# Reshaping a minibinder against a Mycoplasmopsis AIG2-like protein

The target was the gamma-glutamylcyclotransferase AIG2-like domain-containing protein of Mycoplasmopsis fermentans, or possibly one domain of it: MKKYYIAYGSNLNSGHMENLCPSAKFLGKVILNNFSLSFEGEKDRCYLNIRKVKDKNIEVGVFELNDKDIFKLDEYEDYPFLYKKEDIEIELNSKKIKAFYYYMDCGYSPCKPNKEYVEMCLKGYQDCSIKKEQLREILYK

The starting design was a minibinder of 80 residues: NDDDEERARRFLREALEKLLEKVPPEGRGDAERLRERAERGELSDEEIVRAFANLMHKYVPDREDRKELYAAMGLYLESV

The two are predicted to dock like this:
């Protein structure tokens, strides 16, 4: 069964994603309205999170996945413990589709990510033609 | 070939047995039902992986146990 997945961090990195989900297909980028990004987590697990924030917009990548890909993603994201899932409707190529994204629940705090994670995400932004300023802005807060 | 199919069946059996070892008493009925349906050929590999993941996520809170389950099911998925 095909499902649509919204990526905003390390899974945009093409080398990483090809290794993690070899069947995944990158479909392009979209703008999500009323969302913002932040680095959040606990202890040694500081990663990107996405939150609903009025009048903030972000660029994200969209992938087509099968159930085997999702199984590997769930492990990588430590679903449902570190990250939860939420469905939203998006428009891709003039069609409305239902896609899901991973997000951290309310129990996590702002933090500073390690350099290797940031570099992985920046490469992913480049791979997907997403503006690197989107990530840099939250790094310098 | 027949050797590849036998290997896949072995990996699936081992993954399902490990799931049964890790789930608590309240989840063992569901895990056993999954094993029985898989052995009877009633489920596709995608249905199996989805059901396996749902049980693991619902019943197995220990991260190291989940790592073992992901690894075991991963061997099956690579074989099919």
């Amino acid at each position: 069964m095909k499902k649509y997945y919204i990526a905003y961090g390390s899974n945009l990195n093409s080398g990483h994603m090809e290794n993690l989900c070899p069947s995944a297909k990158f479909l392009g980028k979209v703008i999500l309205n009323n969302f913002s990004l932040s680095f959040e987590g606990e202890k040694d697990r500081c990663y990107l999170n996405i939150r609903k924030v009025k009048d903030k917009n972000i660029e994200v990548g969209v992938f087509e996945l099968n159930d085997k890909d999702i199984f590997k993603l769930d492990e990588y994201e430590d679903y449902p413990f570190l990250y939860k899932k939420e469905d939203i409707e998006i428009e891709l190529n003039s069609k409305k589709i239902k896609a899901f994204y991973y997000y951290m629940d309310c129990g996590y705090s702002p933090c500073k990510p390690n350099k290797e994670y940031v570099e992985m995400c920046l490469k992913g932004y480049q791979d997907c033609s997403i503006k690197k300023e989107q990530l840099r802005e939250i790094l310098y807060k | 070939n027949d050797d590849d199919e036998e290997r896949a069946r072995r990996f699936l059996r081992e993954a399902l047995e490990k799931l049964l070892e890790k789930v608590p008493p309240e989840g063992r009925g569901d895990a056993e039902r999954l094993r029985e349906r898989a052995e009877r050929g009633e489920l596709s590999d995608e249905e199996i992986v989805r059901a396996f993941a749902n049980l693991m996520h619902k019943y197995v809170p220990d991260r190291e146990d989940r790592k073992e389950l992901y690894a075991a099911m991963g061997l099956y998925l690579e074989s099919v």

The site comprised a helical stretch of the target, where Phe71 lay among the charged residues Asp67, Lys68, Lys72, Asp74 and Glu75, and an adjoining loop bearing Asp78, Tyr79, Pro80 and Phe81. The target's Met1 and Arg45 completed the surface, which the binder met with its third and fourth helices. All structures and outcomes here were computed rather than measured, so each statement about binding is a prediction from a modeled interface.

Each step applied one or more changes to the template, meaning the best binder so far.

## Step 1: F52W

Phe52, in the binder's third helix, rested against target Phe71. Enlarging it to tryptophan greatly reduced predicted binding. The new ring still reached Phe71 and the fourth helix gained contacts, but the third lost its salt bridge to target Lys68, its hydrogen bond to Met1 and some packing on Asp67. The extra bulk may have shifted the helices on the site.

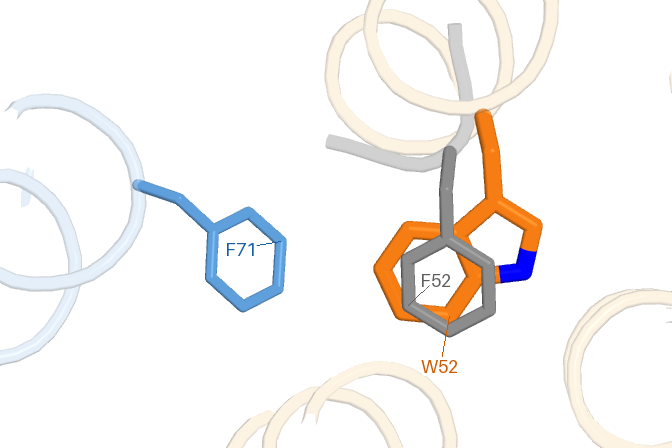
F52W beside target Phe71, with the old side chain in gray, the new one in orange and the target in blue. Only one of the repeated predictions is pictured each time, with dashes for its possible hydrogen bonds; the text follows the consensus of the predictions, so the two can differ.

## Step 2: D45Q, M56Q, R63F and M73L

Binder Asp45 formed a salt bridge with target Lys68, both methionines touched target Phe71, and binder Arg63 lay near the like-charged target Arg45. The predicted effect of replacing all four was strongly negative. The variant could not be placed reliably on the target, leaving no contacts from which to identify a cause.

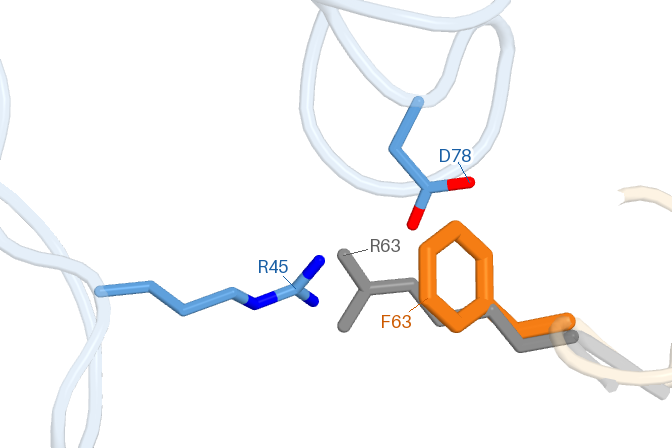
R63F with target Arg45 and Asp78, the variant overlaid on the template's pose.

## Step 3: Y70W

From the binder's fourth helix, Tyr70 lay against target Phe71 and Glu75 and hydrogen-bonded to the latter's backbone. Tryptophan here was expected to hurt binding severely. No dependable binding geometry emerged, although a plausible inference is that the fused rings were too large for the space.

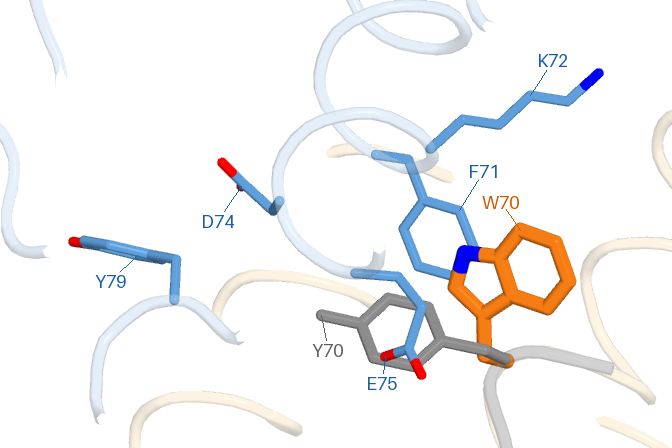
Y70W among target Phe71, Lys72, Asp74, Glu75 and Tyr79.

## Step 4: D45A, E46R, R50K and A53K

Along the binder's third helix, Asp45 and Arg50 paired with target Lys68 and Asp67, respectively. Binder Glu46 touched Asp67 and hydrogen-bonded to the backbone of target Met1, while Ala53 met target Phe71. Predicted binding fell sharply, and the model settled on no convincing arrangement. Longer side chains at 46 and 53 may have crowded the interface.

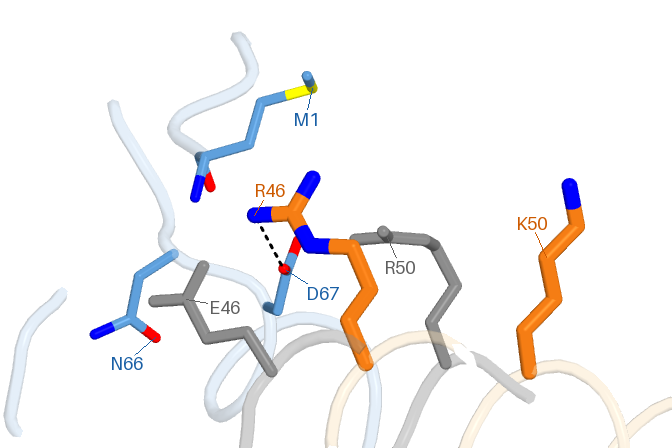
E46R and R50K near target Met1, Asn66 and Asp67.

## Step 5: V49A, R50V, F52W and Y70F

Binder Val49, Phe52 and Tyr70 all bordered target Phe71, and Arg50 supplied the salt bridge to target Asp67. Together the changes had a large negative predicted effect, and the binder's placement became uncertain. F52W had been unfavorable alone and may have contributed, but the other changes could not be judged separately.

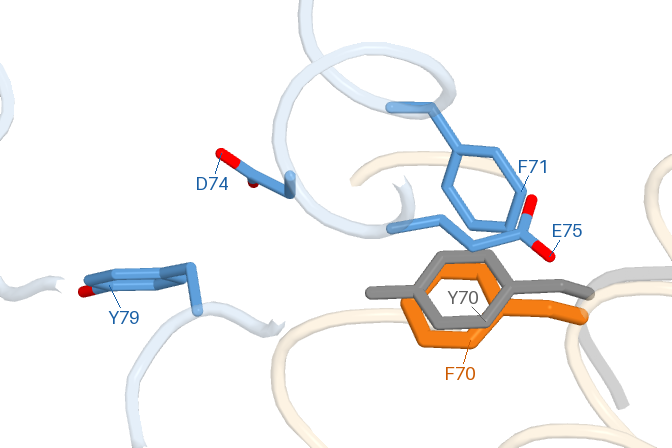
Y70F with target Phe71, Asp74, Glu75 and Tyr79.

## Step 6: R50K

This step exchanged binder Arg50, the partner of target Asp67, for another basic residue. Predicted binding was essentially unchanged, and the template kept its arginine. Lys50 touched Asp67 without a salt bridge and approached the like-charged target Lys3, while binder Arg63 gained a bridge to target Asp78. The retained charge, or the new pairing, may have made up for the loss.

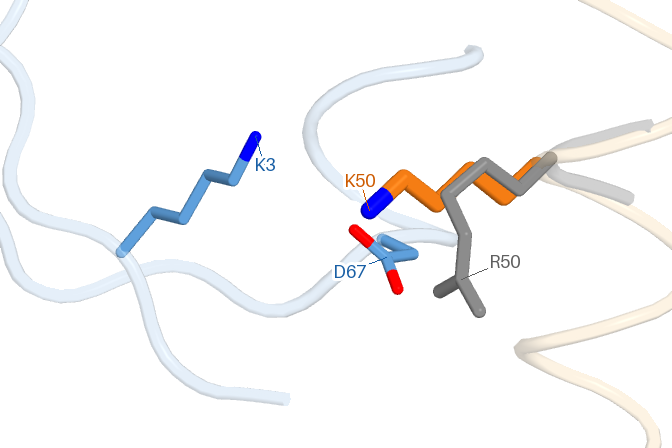
R50K near target Lys3 and Asp67.

## Step 7: F52L, A53M, H57W and L77D

Binder Phe52, Ala53 and Leu77 contacted target Phe71, with Leu77 also reaching Lys68. Binder His57 lay against target Asp74, Tyr79 and Pro80. The combination was expected to hurt greatly, and it yielded no trustworthy complex. Resizing three side chains while adding a charge beside an aromatic ring probably disturbed the fit.

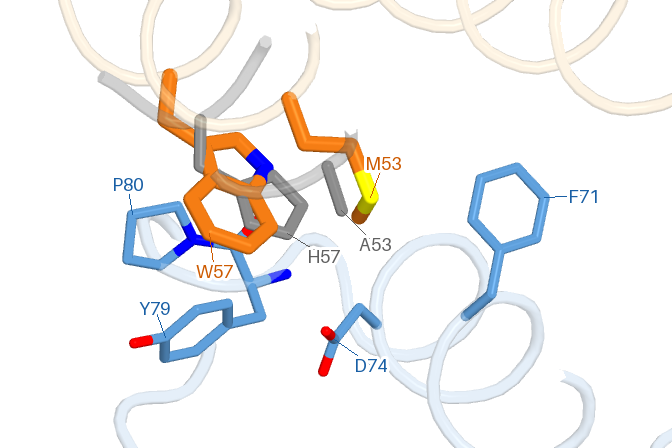
H57W and A53M with target Phe71, Asp74, Tyr79 and Pro80.

## Step 8: R50V, R66Q, Y70F and V80A

Binder Arg50 and Arg66 formed salt bridges with target Asp67 and Asp78. Tyr70 met target Phe71 and Glu75, and Val80 only grazed target Lys68. Predicted binding was much reduced. The binder took up a different position, with Val50 against target Tyr79 and the other new residues making no lasting contact. Losing both arginines may have removed charge pairs that oriented the helices.

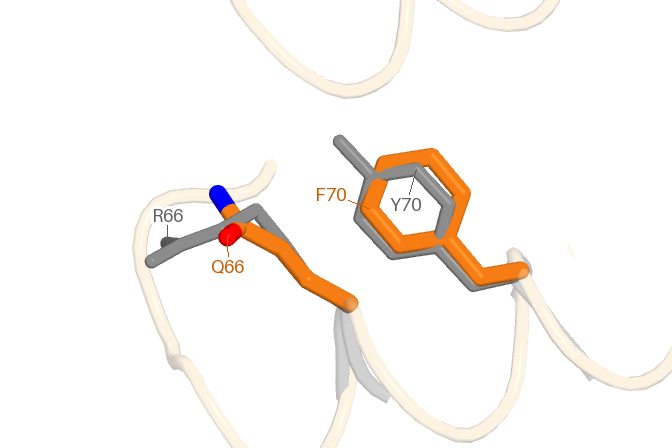
Y70F and R66Q, with the old binder overlaid on the new pose and no target residue near enough to draw.

## Step 9: E46I, R50T, F52G and Y70F

In the template, Glu46 and Arg50 engaged the area around target Asp67, while Phe52 and Tyr70 leaned on target Phe71. The predicted effect was strongly negative, with no well-defined docking. Glycine tends to destabilize helices and threonine cannot supply arginine's charge, so either change could have contributed.

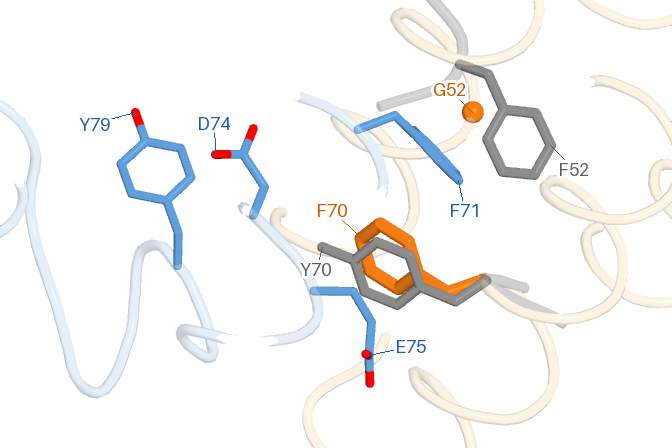
Y70F and F52G with target Phe71, Asp74, Glu75 and Tyr79.

## Step 10: A53D

The methyl group of binder Ala53 sat against target Phe71. With aspartate in its place, predicted binding dropped steeply. Asp53 still touched the ring but lay close to target Asp74, and binder Met56 and His57 lost their respective contacts with Phe71 and Asp74. Charge repulsion and the cost of partly burying a carboxylate probably outweighed the contacts gained elsewhere.

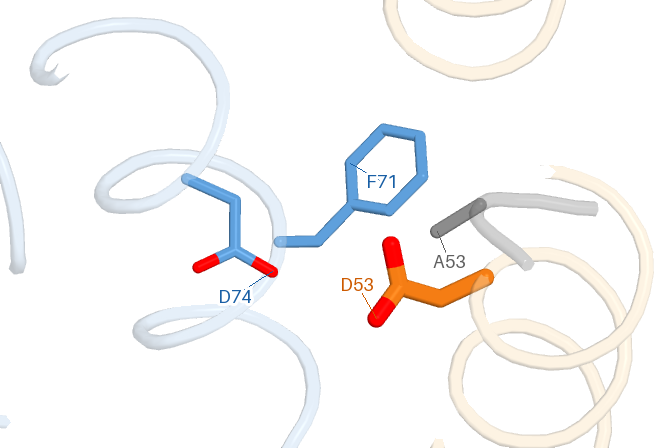
A53D beside target Phe71 and Asp74.

## Step 11: E46G, H57N, Y70F and L77V

Binder Glu46 hydrogen-bonded to target Met1 but sat beside the like-charged Asp67, and His57 touched target Asp74, Tyr79 and Pro80. Tyr70 bonded to the backbone of target Glu75, and Leu77 spanned target Lys68 and Phe71. Predicted binding was greatly improved, and this variant replaced the starting design as the template.

Phe70 gave up the hydrogen bond but lay against target Phe71, Asp74 and Glu75. Val77 stayed on target Lys68, while Gly46 and Asn57 merely brushed the surface. Binder Arg63 took over from Arg66 as the partner of target Asp78 and also reached Phe81. Relief of repulsion near Asp67 and a better-seated ring are possible reasons, but no change was isolated. Y70F had also appeared in three unfavorable combinations, which shows how little a group reveals about one member.

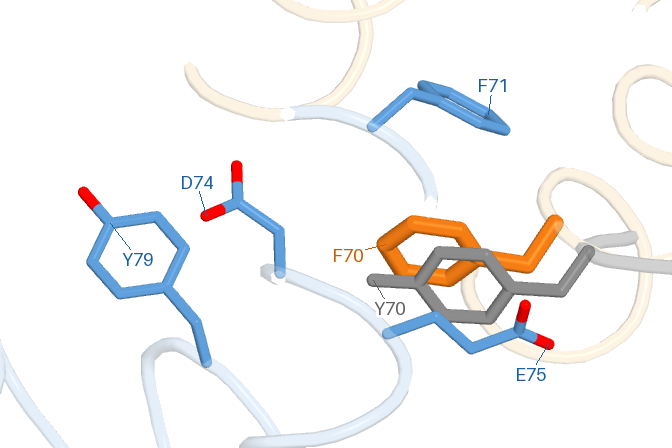
Y70F amid target Phe71, Asp74, Glu75 and Tyr79.

## Step 12: E78D

In the new template, Glu78 near the end of the binder's fourth helix formed a salt bridge with target Lys72. Shortening it to aspartate was expected to help, and the change was carried forward. The same bridge persisted, so the contacts did not explain the gain. A shorter side chain may lose less freedom on pairing.

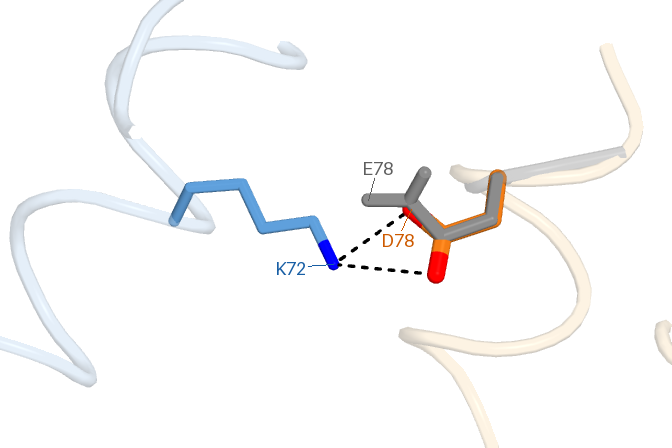
E78D opposite target Lys72.

## Step 13: G29R, R50E, R63P and M73F

Gly29, in the binder's second helix, had no stable partner on the target. Arg50 engaged target Met1 and Asp67, Arg63 engaged target Asp78 and Phe81, and Met73 touched target Phe71. The changes reduced predicted binding by a wide margin.

Glu50 paired with target Lys3 but faced the like-charged Asp67. Phe73 kept the contact with Phe71, whereas Arg29 and Pro63 held none. The charge reversal and the lost hold on the target loop were likely causes, perhaps compounded by proline's poor fit in a helix.

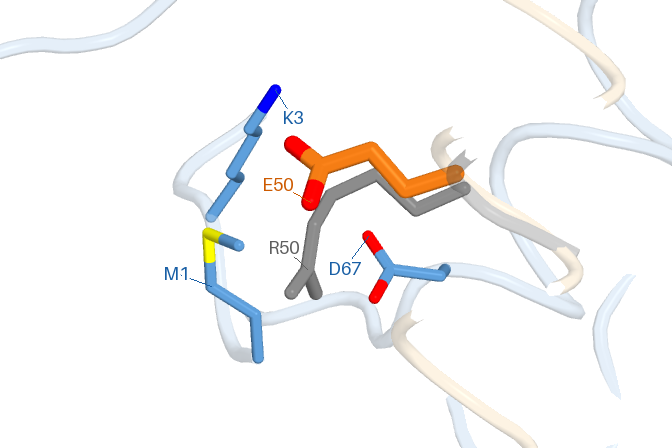
R50E with target Met1, Lys3 and Asp67.

## Step 14: D45N

Binder Asp45, paired with target Lys68, was replaced by its neutral amide. The predicted effect was negligible, and the change was not kept. Asn45 made no lasting contact, but binder Met56 regained target Phe71 and the backbone of Val80 hydrogen-bonded to Lys68. This salt bridge appeared dispensable, or at least easily compensated.

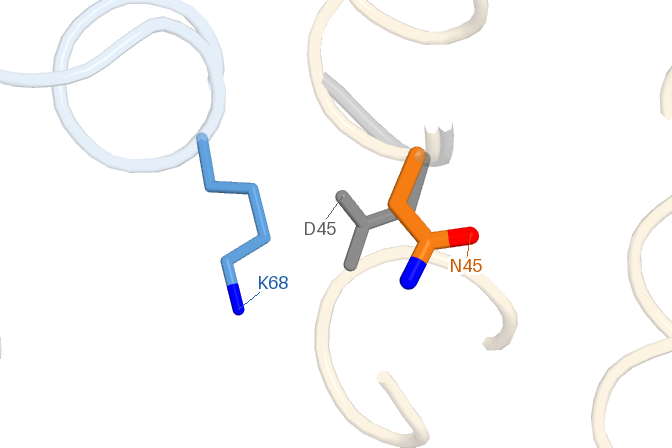
D45N near target Lys68.

## Step 15: R50Q

Binder Arg50 lay along target Met1 and formed its salt bridge with Asp67. Glutamine at this position had a large negative predicted effect. It still touched Asp67 but lost both the bridge and the Met1 contact. Since lysine had been tolerated on the starting design even without a bridge, positive charge near Asp67 seemed to be the important property.

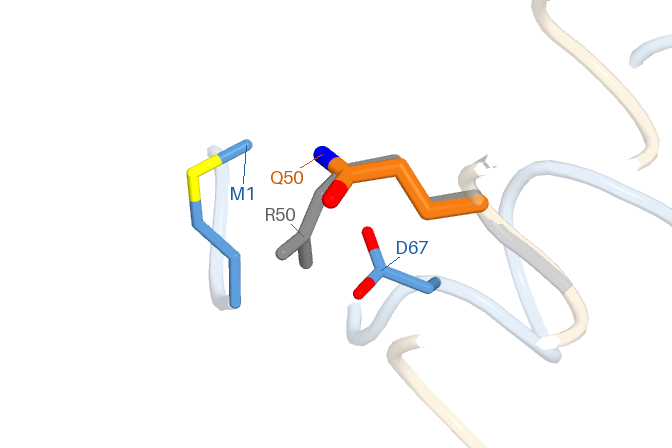
R50Q beside target Met1 and Asp67.

## Step 16: V77E

In this template, binder Val77 nestled against target Lys68 and Phe71. Glutamate was expected to hurt substantially. It remained on Phe71 but lost Lys68 and formed no salt bridge. The position probably called for a nonpolar group, since a carboxylate against the ring would shed water without gaining a partner.

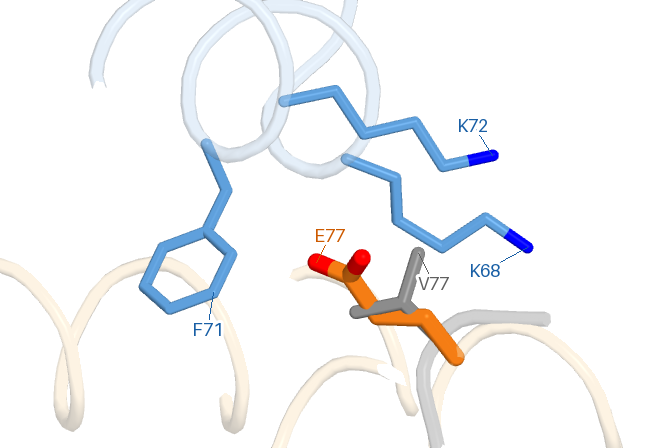
V77E with target Lys68, Phe71 and Lys72.

## Step 17: S79A

Ser79, at the end of the binder's fourth helix, made no persistent contact with the target. Alanine left predicted binding about the same and was not adopted. It found no partner either, consistent with a position outside the interface.

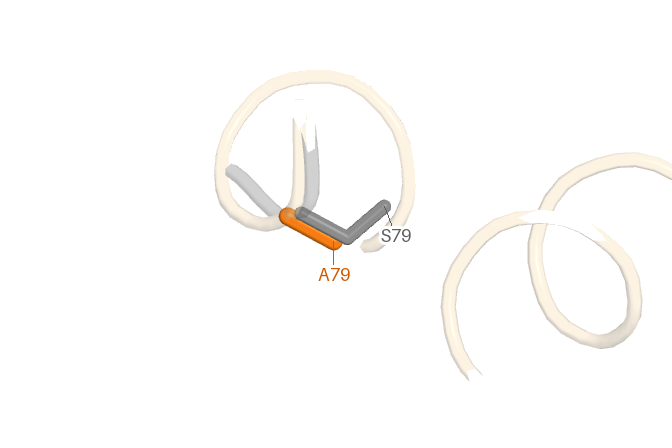
S79A, with no target residue close enough to show.

## Step 18: V49M, R63H, R66Y and A71W

Binder Val49 touched target Lys68 and Phe71, and Ala71 skimmed target Glu75. Both arginines lay on target Phe81, with Arg63 bridging to target Asp78 and Arg66 bonding to the backbone of Tyr79. Predicted binding was heavily reduced, and no reliable complex was obtained. Lost polar links to the loop, added bulk, or both could have been responsible.

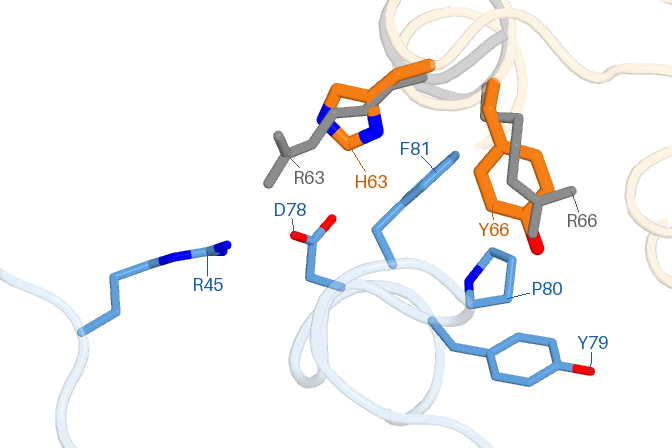
R63H and R66Y with target Arg45, Asp78, Tyr79, Pro80 and Phe81, the variant overlaid on the template's pose.

## Step 19: D62E, R63I, L69R and F70L

Binder Asp62 and Leu69 had only glancing contact with target Phe81 and Phe71, respectively. Arg63 held the target loop, and Phe70 covered target Phe71, Asp74 and Glu75. The predicted effect was markedly negative, and the binder's position was left unresolved. Removing both the arginine and the aromatic ring was a plausible cause, though neither change was tested alone.

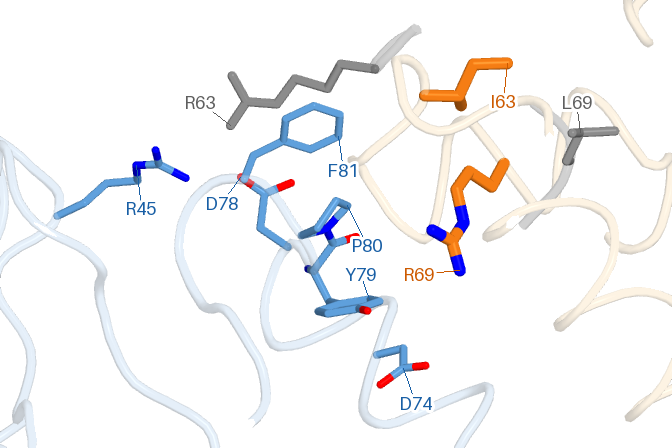
R63I and L69R with target Arg45, Asp74, Asp78, Tyr79, Pro80 and Phe81, the variant superimposed on the template's pose.

## The resulting design: E46G, H57N, Y70F, L77V and E78D

The best design overall came from step 12. Its modeled interface was confident, and its predicted binding was far better than that of the start.

Its sequence was: NDDDEERARRFLREALEKLLEKVPPEGRGDAERLRERAERGELSDGEIVRAFANLMNKYVPDREDRKELFAAMGLYVDSV

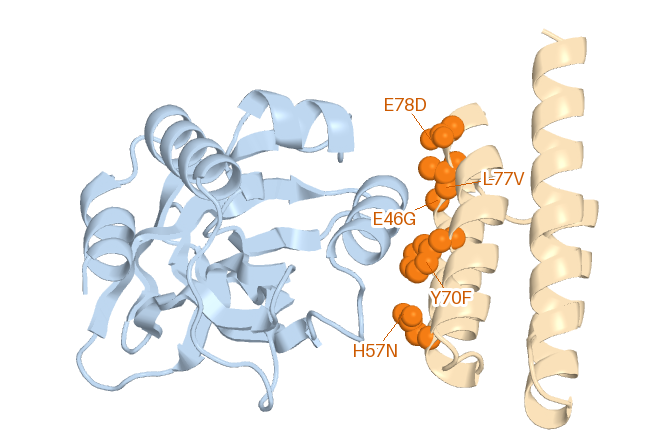
The whole final complex, with the target in pale blue, the binder in pale orange and side chains that differ from the start as orange spheres.

## What this target wants from a binder

The predictions favored a closely fitted nonpolar surface around target Phe71, built from binder Val49, Phe52, Ala53, Phe70, Met73 and Val77. Single aromatic rings suited positions 52 and 70, and small aliphatic groups suited 53 and 77.

Around this core they favored complementary charges. The clearest case was a basic residue at binder position 50, facing target Asp67. Binder position 78 paired with target Lys72 and did better as aspartate than as glutamate. Binder Arg63 and Arg66 held the target loop from Asp78 to Phe81, although they were only ever replaced alongside other residues. Glycine at 46 and asparagine at 57 were likewise supported only as part of a group, while the charge at 45 and the hydroxyl at 79 mattered little.

The predictions argued against tryptophan at binder positions 52 or 70, an acidic side chain at 53 or 77, and loss of the positive charge at 50. Each of these alone was enough to reduce predicted binding greatly.